# Review of a nanobody design against a bacterial T5 Orf172 domain protein

Target, a bacterial Bacteriophage T5 Orf172 DNA-binding domain-containing protein: MSNIVYVLTNPSIPDIVKIGMTTDLTTRMRSLYNSSVPVPFECYFACTVEDMSFVERQLHDGFDDFRVNPKREFFRVDPERVVSILKMVIQLKKRVKILSIRMVK

Starting binder, a 122-residue nanobody: EVQLQASGGGFVQPGGSLRLSCAASGSLSDIFVVGWFRQAPGKEREFVSAITWDDDPRSYYADSVKGRFTISRDNSKNTVYLQMNSLRAEDTATYYCAPIAGGDNDGEYNYWGQGTQVTVSS

Co-folded model of the target and the binder:
Amino acid sequence: MSNIVYVLTNPSIPDIVKIGMTTDLTTRMRSLYNSSVPVPFECYFACTVEDMSFVERQLHDGFDDFRVNPKREFFRVDPERVVSILKMVIQLKKRVKILSIRMVK
Amino acid sequence: EVQLQASGGGFVQPGGSLRLSCAASGSLSDIFVVGWFRQAPGKEREFVSAITWDDDPRSYYADSVKGRFTISRDNSKNTVYLQMNSLRAEDTATYYCAPIAGGDNDGEYNYWGQGTQVTVSS
Repeated sequence: MSNIVYVLTNPSIPDIVKIGMTTDLTTRMRSLYNSSVPVPFECYFACTVEDMSFVERQLHDGFDDFRVNPKREFFRVDPERVVSILKMVIQLKKRVKILSIRMVK
Repeated sequence: EVQLQASGGGFVQPGGSLRLSCAASGSLSDIFVVGWFRQAPGKEREFVSAITWDDDPRSYYADSVKGRFTISRDNSKNTVYLQMNSLRAEDTATYYCAPIAGGDNDGEYNYWGQGTQVTVSS
């Protein structure tokens, strides 16, 4: 099962993104797109990561100041900022763990 | 569950004005964006306007209604309004309000109301 982190956008509210995770992107997009929804969210970016729960939590924590509703996973942030972080995560995994950097304190 | 009910439609001549209301009830803490949508006969439902349900609300408009429609919210009445000015024949449709919640919960858009008819004709 893949560990996928995704970024969704909606053309009707273009400065708000959803940051989520799934093990099956196709099924998740179908469940998010209900036939009663006239303007569905679109997948802006998605990628496979090693630990989707950790990556999602770090993104949610890092963008928490931009959260629209504290109970929801929606953020008033440029989706390219989220994508840039995810690309860095992917790049670090490809380089194999040659160095480990741990912040103490 | 949250319930959203649209009202205030009617018949108006081109250039006229109407104000639609969207009354919210039920589980209001789950609302983050309320949207107005419209559907004319034989066409797909389309986005009209939206407003965020936070302390610093932001408003959004489809290009076809910018400058003519204004969305607003009355916190004391849990009601969203759509002020429609300079109405045109192409604004004729059934208007609906619904949350734009992003679908984490399967039932979020199940609370569509009947809508309210707006007819613009001479």

The site included three target stretches: Ser12 to Lys18, Val37 to Phe41, and the basic run from Val68 to Arg76, with Arg28 contributed by a helix. The starting nanobody met it with all three CDR loops and part of its framework. Numbering is sequential along each chain and follows no antibody scheme. All structures and binding effects here were computed, not measured.

Step 1. Ala101Gln lengthened a CDR3 residue that only grazed target Phe41 and Phe74. It yielded a binder predicted to be about equivalent to the starting design, which remained the reference, or best design so far. The glutamine brushed target Val37, Phe41 and Arg72, apparently finding no firm partner for its amide.

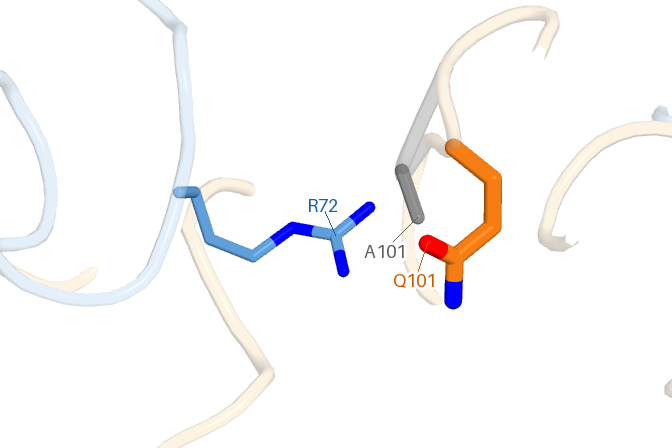
Ala101Gln beside target Arg72, with the old side chain gray, the new one orange and the target blue. Only one of the repeated predictions is pictured each time, with dashes for its possible hydrogen bonds; the discussion ignores those that don't recur across predictions.

Step 2. Ser29Asp/Phe32Val/Ala101Gly altered the same alanine and two CDR1 residues. Ser29 had hydrogen-bonded to target Asn69 and Lys71, and Phe32 had rested against target Val68, Asn69, Arg72 and Phe74. The set was expected to raise affinity and became the reference. Asp29 formed a salt bridge with target Lys71, while Val32 kept all the old packing partners except Asn69. In CDR3, Gly101 made little contact, Asp104 lost its salt bridges and Asp106 gained one to target Arg28. The charge pair at Asp29 plausibly helped, but it was not tested alone.

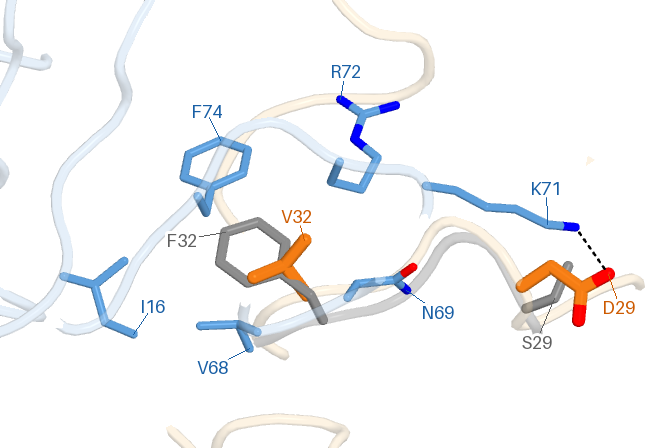
Ser29Asp and Phe32Val with target Val68, Asn69, Lys71, Arg72 and Phe74.

Step 3. Ala50Leu/Gly101Asn/Asn105Asp changed three lightly engaged residues: Ala50 near target Ile13, Gly101 near target Phe41, Arg72 and Phe74, and Asn105 near target Arg28 and Arg72. Once these were in place, the binder was predicted to bind far more loosely. No reliable pose emerged, so contacts could not show which mutation was responsible.

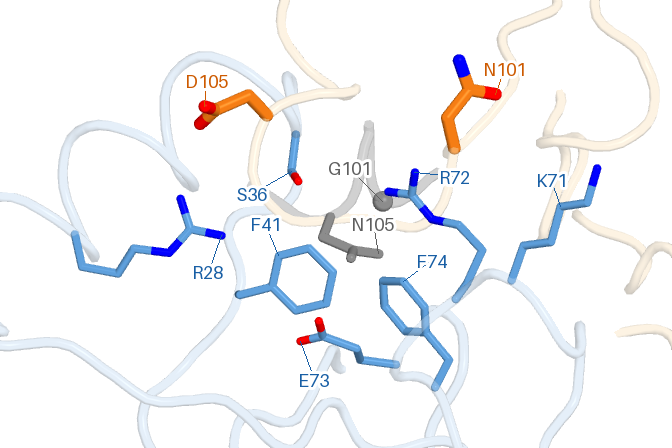
Gly101Asn and Asn105Asp overlaid on the earlier pose, near target Arg28, Phe41, Arg72 and Phe74.

Step 4. Gly101Ala restored a methyl group where glycine had skimmed target Phe41, Arg72 and Phe74. The predicted effect was stronger binding, and the variant became the reference. Ala101 now sat against both target phenylalanines, suggesting that a small nonpolar group filled space beside their rings.

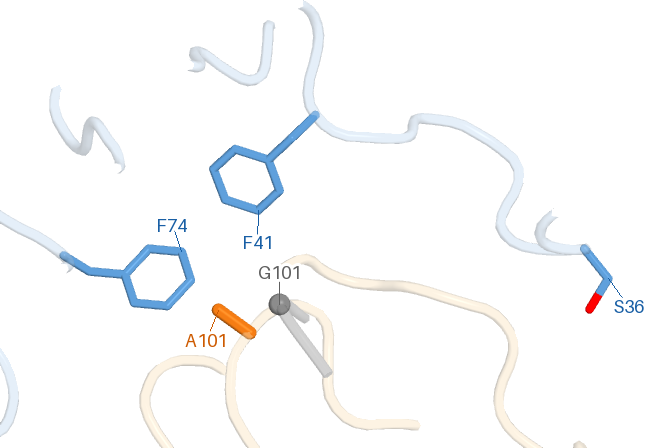
Gly101Ala with target Ser36, Phe41 and Phe74.

Step 5. Glu108Thr removed a CDR3 acid that had paired with target Arg28. With it, computed binding came out about equal to the reference, which was kept. Thr108 only grazed target Ser36. The lost salt bridge was probably worth little, as is common for charge pairs exposed to water.

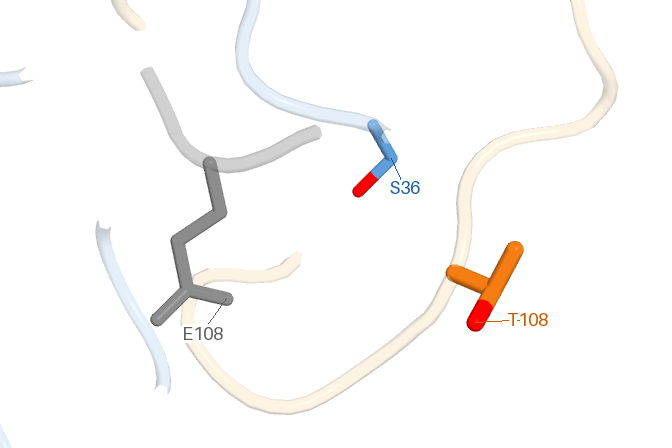
Glu108Thr near target Ser36, with the old binder overlaid on the new pose.

Step 6. Thr52Asn replaced a CDR2 residue that hydrogen-bonded to target Arg76. The change sharply decreased predicted affinity. Asn52 made only glancing contact with target Ile16 and Arg76, and binder Asp30 lost its salt bridge to target Arg72. The longer amide apparently could not reproduce the geometry of the threonine hydroxyl.

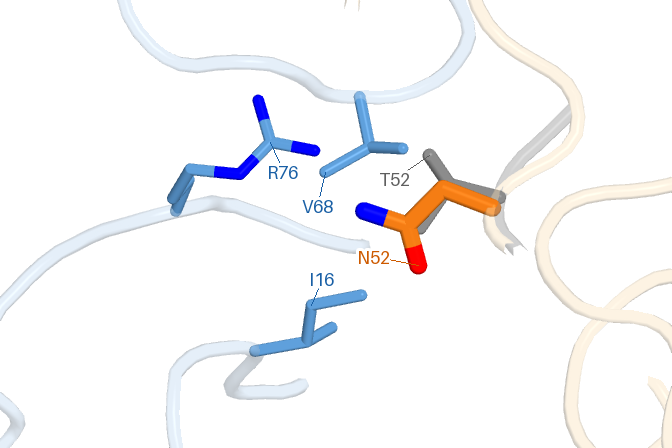
Thr52Asn with target Ile16, Val68 and Arg76.

Step 7. Asp54Asn neutralized a CDR2 residue that lay against target Val68 and formed a salt bridge with target Arg76. It yielded a binder modelled as about equivalent, and the reference stood. Asn54 scarcely reached either partner, but binder Thr52 gained contact with target Val68 and binder Tyr109 a backbone hydrogen bond to target Ser36, which may have offset the loss.

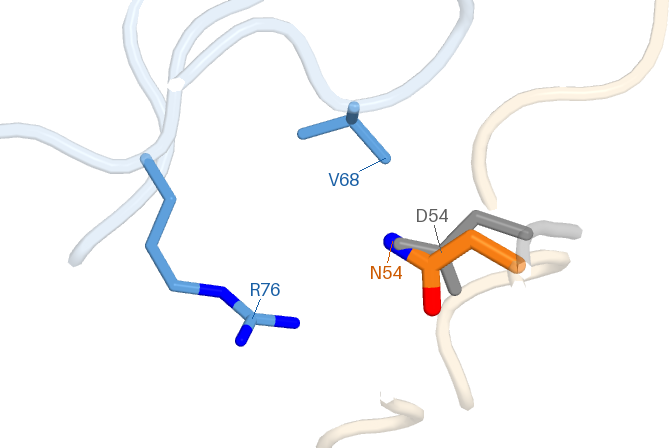
Asp54Asn with target Val68 and Arg76.

Step 8. Asp54Val/Arg58Glu/Asp106Met changed that same aspartate and two other charged residues. Arg58 in CDR2 had paired with target Asp15 while lying against the like-charged Arg76, and Asp106 had touched target Lys18. The set was expected to lower affinity. In a shifted pose, Glu58 paired with target Arg76, Val54 stayed against target Val68, and Met106 brushed target Tyr33 and Val37. The new charge pair seemingly did not make up for the lost ones or for binder Thr52's broken hydrogen bond.

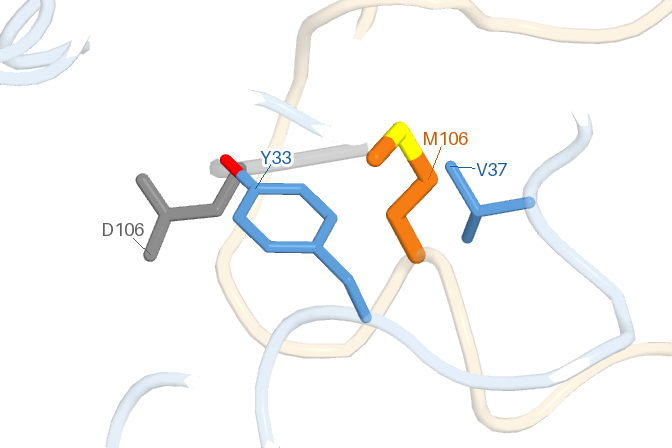
Asp106Met near target Tyr33 and Val37, with the old binder overlaid on the new pose.

Step 9. Asp54Asn/Ile100Leu/Ala101Gly combined the mutation of step 7 with two in CDR3, where Ile100 had leaned on target Phe41, and Ala101 on target Phe41 and Phe74. The resulting binder was predicted to bind more tightly and became the reference. Asn54 hydrogen-bonded to the backbone of target Val68, Leu100 kept the contact with target Phe41, and Gly101 left both rings. Binder Asp30 added contacts with target Lys71 and Arg72, and framework Phe47 reached target Val39. Asn54 alone had been neutral and alanine had beaten glycine in step 4, so the gain probably came from leucine or from the combination.

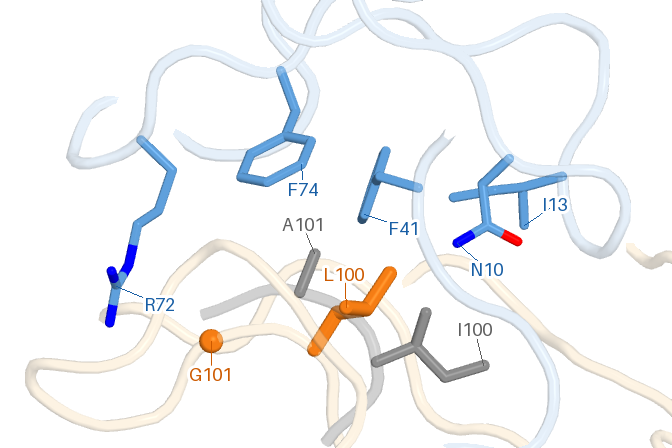
Ile100Leu and Ala101Gly with target Ile13, Phe41, Arg72 and Phe74.

Step 10. Arg58Gln/Leu100Pro/Gly102Asp replaced the arginine paired with target Asp15, the leucine against target Phe41 and a glycine grazing target Arg72. The computed effect was much weaker binding. The pose moved, and Asp102 engaged target Lys18, Arg72 and Phe74, but Gln58 gave up target Asp15 and Pro100 gave up target Phe41. Those losses, perhaps with proline's constraint on the backbone, may have outweighed the gains.

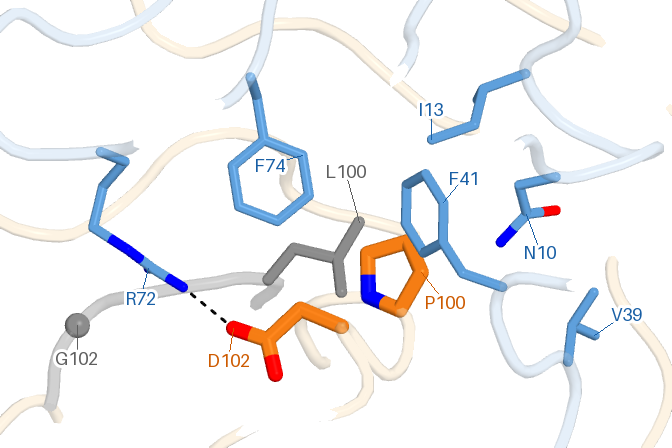
Leu100Pro and Gly102Asp near target Ile13, Phe41, Arg72 and Phe74, with the old binder overlaid on the new pose.

Step 11. Gly101Ser added a small polar side chain where glycine lightly touched target Arg72. With it, predicted binding came out weaker than for the reference. Ser101 found no stable partner, and the contacts that binder Asp30 and Phe47 had gained in step 9 disappeared. That arrangement may have depended on glycine's small size or backbone freedom.

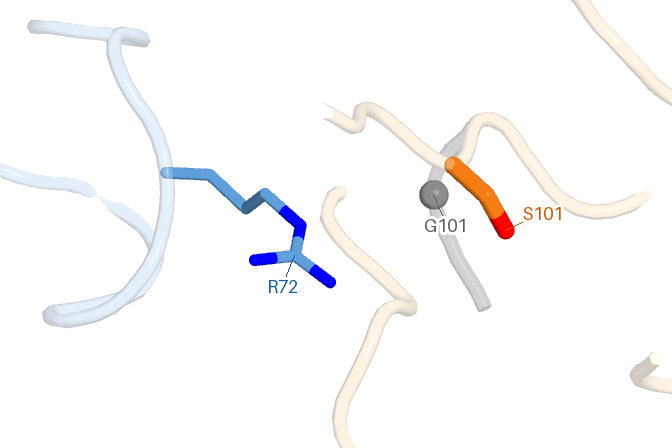
Gly101Ser beside target Arg72.

Step 12. Val33Asp/Asn105Ile/Glu108Asn changed residues that had, respectively, rested on target Ile13, brushed target Arg72 and lain against target Val37. Together they greatly decreased predicted affinity, and the binder could not be placed with confidence. Putting a charge against the target's nonpolar Ile13 was a plausible cause, though it was not isolated.

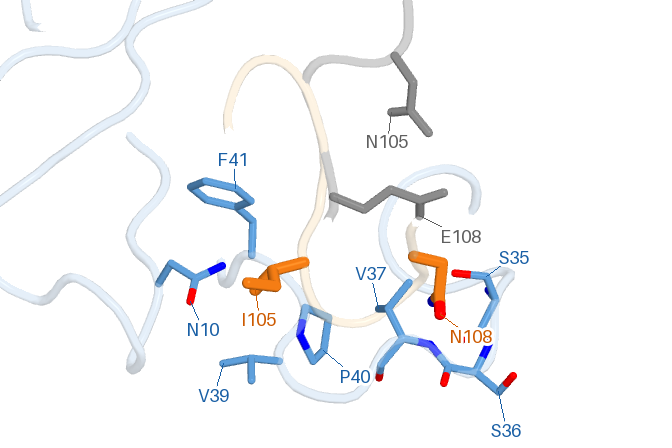
Asn105Ile and Glu108Asn overlaid on the earlier pose, near target Ser36, Val37, Val39 and Phe41.

Step 13. Val32Asn put an amide where valine nestled among target Val68, Arg72 and Phe74. It yielded a far looser binder in the prediction. The pose shifted, and Asn32 kept the latter two contacts but lost Val68. Binder Asp29 also parted from target Lys71, and binder Val33 from target Ile13. A nonpolar residue here, whether valine or the original phenylalanine, probably helped seat CDR1.

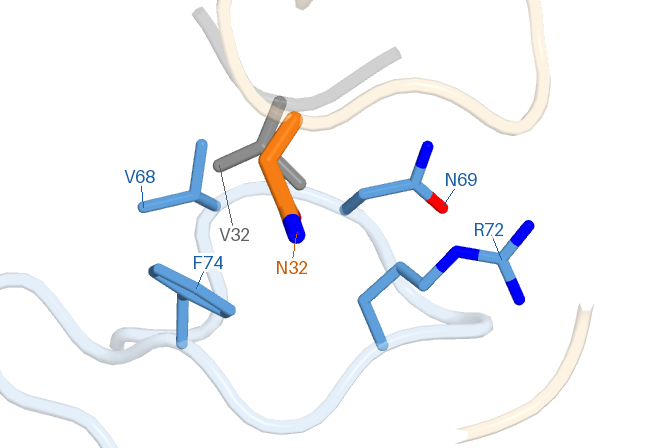
Val32Asn with target Val68, Asn69, Arg72 and Phe74.

Step 14. Gly101Asp/Asp104Glu/Tyr109His altered two CDR3 residues that skimmed target Arg72 and a tyrosine that lay against target Ser12 and hydrogen-bonded to it. The set was expected to lower affinity. In a shifted pose, Asp101 made a backbone hydrogen bond to target Arg72, and Glu104 paired with target Lys18 and Arg72, close to the like-charged Glu73. His109 held no lasting contact, and binder Asp30 lost its salt bridge to target Arg72. The new pairs may simply have displaced more useful interactions.

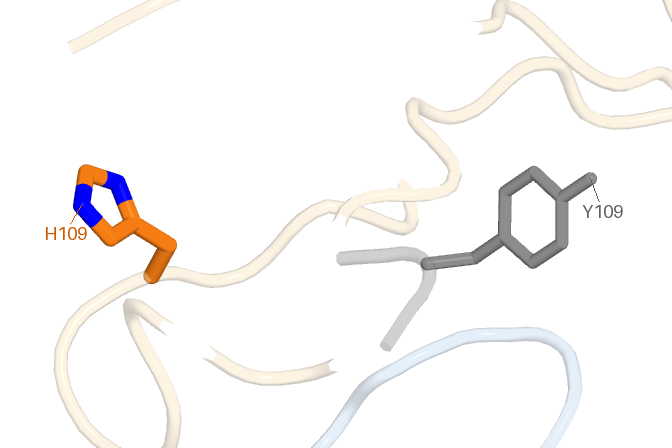
Tyr109His with the old binder overlaid on the new pose and no target residue close enough to draw.

Step 15. Gly103Leu enlarged a CDR3 residue that made a backbone hydrogen bond to target Arg72. Once it was introduced, the modelled binder bound more loosely. Leu103 had no consistent target contact, and the bonds from binder Asp30 to target Arg72 (the salt bridge) and from binder Tyr109 to target Ser12 were lost. The loop likely needed a conformation that glycine adopts more easily.

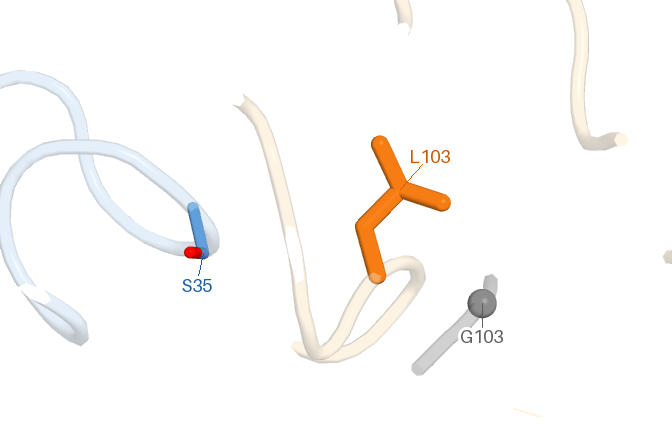
Gly103Leu near target Ser35, with the old binder overlaid on the new pose.

Step 16. Gly107Thr enlarged another CDR3 glycine, one that just reached target Leu32 and Phe41. The predicted effect was stronger binding, and the variant became the reference. Thr107 settled against target Lys18 and Phe41, while binder Asp106 exchanged its salt bridge with target Arg28 for one with Arg72. Threonine appeared to fill unused space and may have repositioned its neighbor.

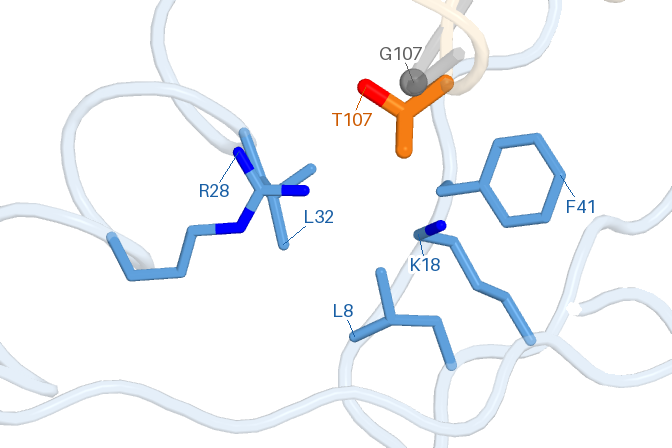
Gly107Thr with target Leu8, Lys18, Arg28, Leu32 and Phe41.

Step 17. Asp106Trp replaced an acid that bridged target Lys18 and Arg72 and touched target Phe74, with the target's Glu73 nearby. The change decreased predicted affinity. Trp106 lay against target Val37 instead, and binder Val33 and Phe37 lost contact with target Ile13 and Val39, respectively. New packing by binder Leu100 and Asp104 apparently could not replace the salt bridges.

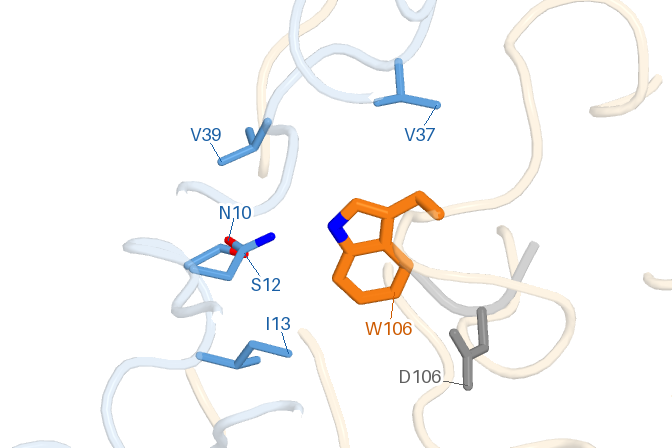
Asp106Trp near target Ile13, Val37 and Val39, with the old binder overlaid on the new pose.

Step 18. Asp106Ser put a small neutral residue in place of the same acid between target Lys18 and Arg72. With it, computed binding came out weaker than for the reference. Ser106 only grazed target Phe74, and binder Thr107 came away from target Phe41. Since both a large and a small replacement fell short, the missing charge was the likeliest cause.

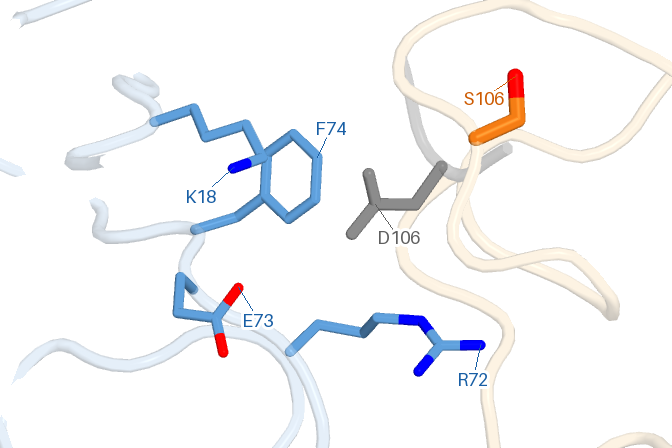
Asp106Ser with target Lys18, Arg72, Glu73 and Phe74.

The best design overall came from step 16: EVQLQASGGGFVQPGGSLRLSCAASGSLDDIVVVGWFRQAPGKEREFVSAITWNDDPRSYYADSVKGRFTISRDNSKNTVYLQMNSLRAEDTATYYCAPLGGGDNDTEYNYWGQGTQVTVSS

It carried Ser29Asp/Phe32Val/Asp54Asn/Ile100Leu/Ala101Gly/Gly107Thr and was predicted to bind far better than the starting nanobody, with a confidently modelled interface.

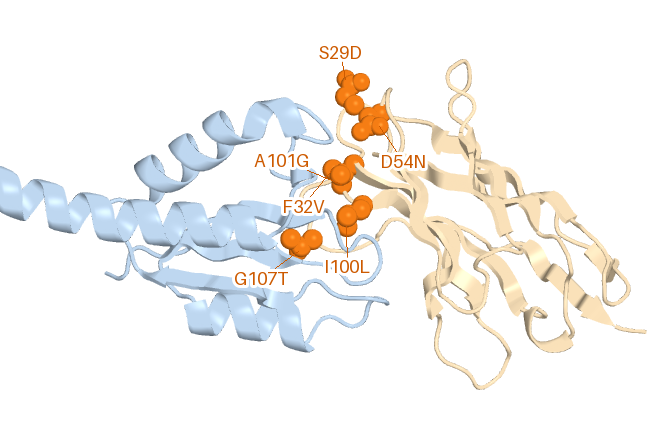
The final complex, with the target pale blue, the binder pale orange and side chains that differ from the start as orange spheres.

The predictions favored well-placed acids facing the target's basic residues: binder Asp29 at target Lys71, Asp30 at target Arg72, and Asp106 between target Lys18 and Arg72. Of these, only Asp106 was tested by single mutations. Negative charge was not useful everywhere, since the binder's acids at 54 and 108 were dispensable, and sets adding acids at 33, 58, 101, 102 or 105 all fared worse.

They also favored nonpolar binder residues at 32, against target Val68 and Phe74, and at 100, against target Phe41, along with threonine at 52 and 107. On the weaker evidence of combined mutations, they supported keeping binder Val33 on target Ile13, Arg58 paired with target Asp15, and Tyr109 on target Ser12. Framework Phe37, Arg45, Phe47, Tyr60 and Trp112 covered the target around Ile13 and Pro38 but were never varied.

Binder position 101 did best with alanine or glycine, depending on the accompanying mutations. The predictions argued against a polar residue at binder position 32, asparagine at 52, bulk at 103 and loss of the charge at 106.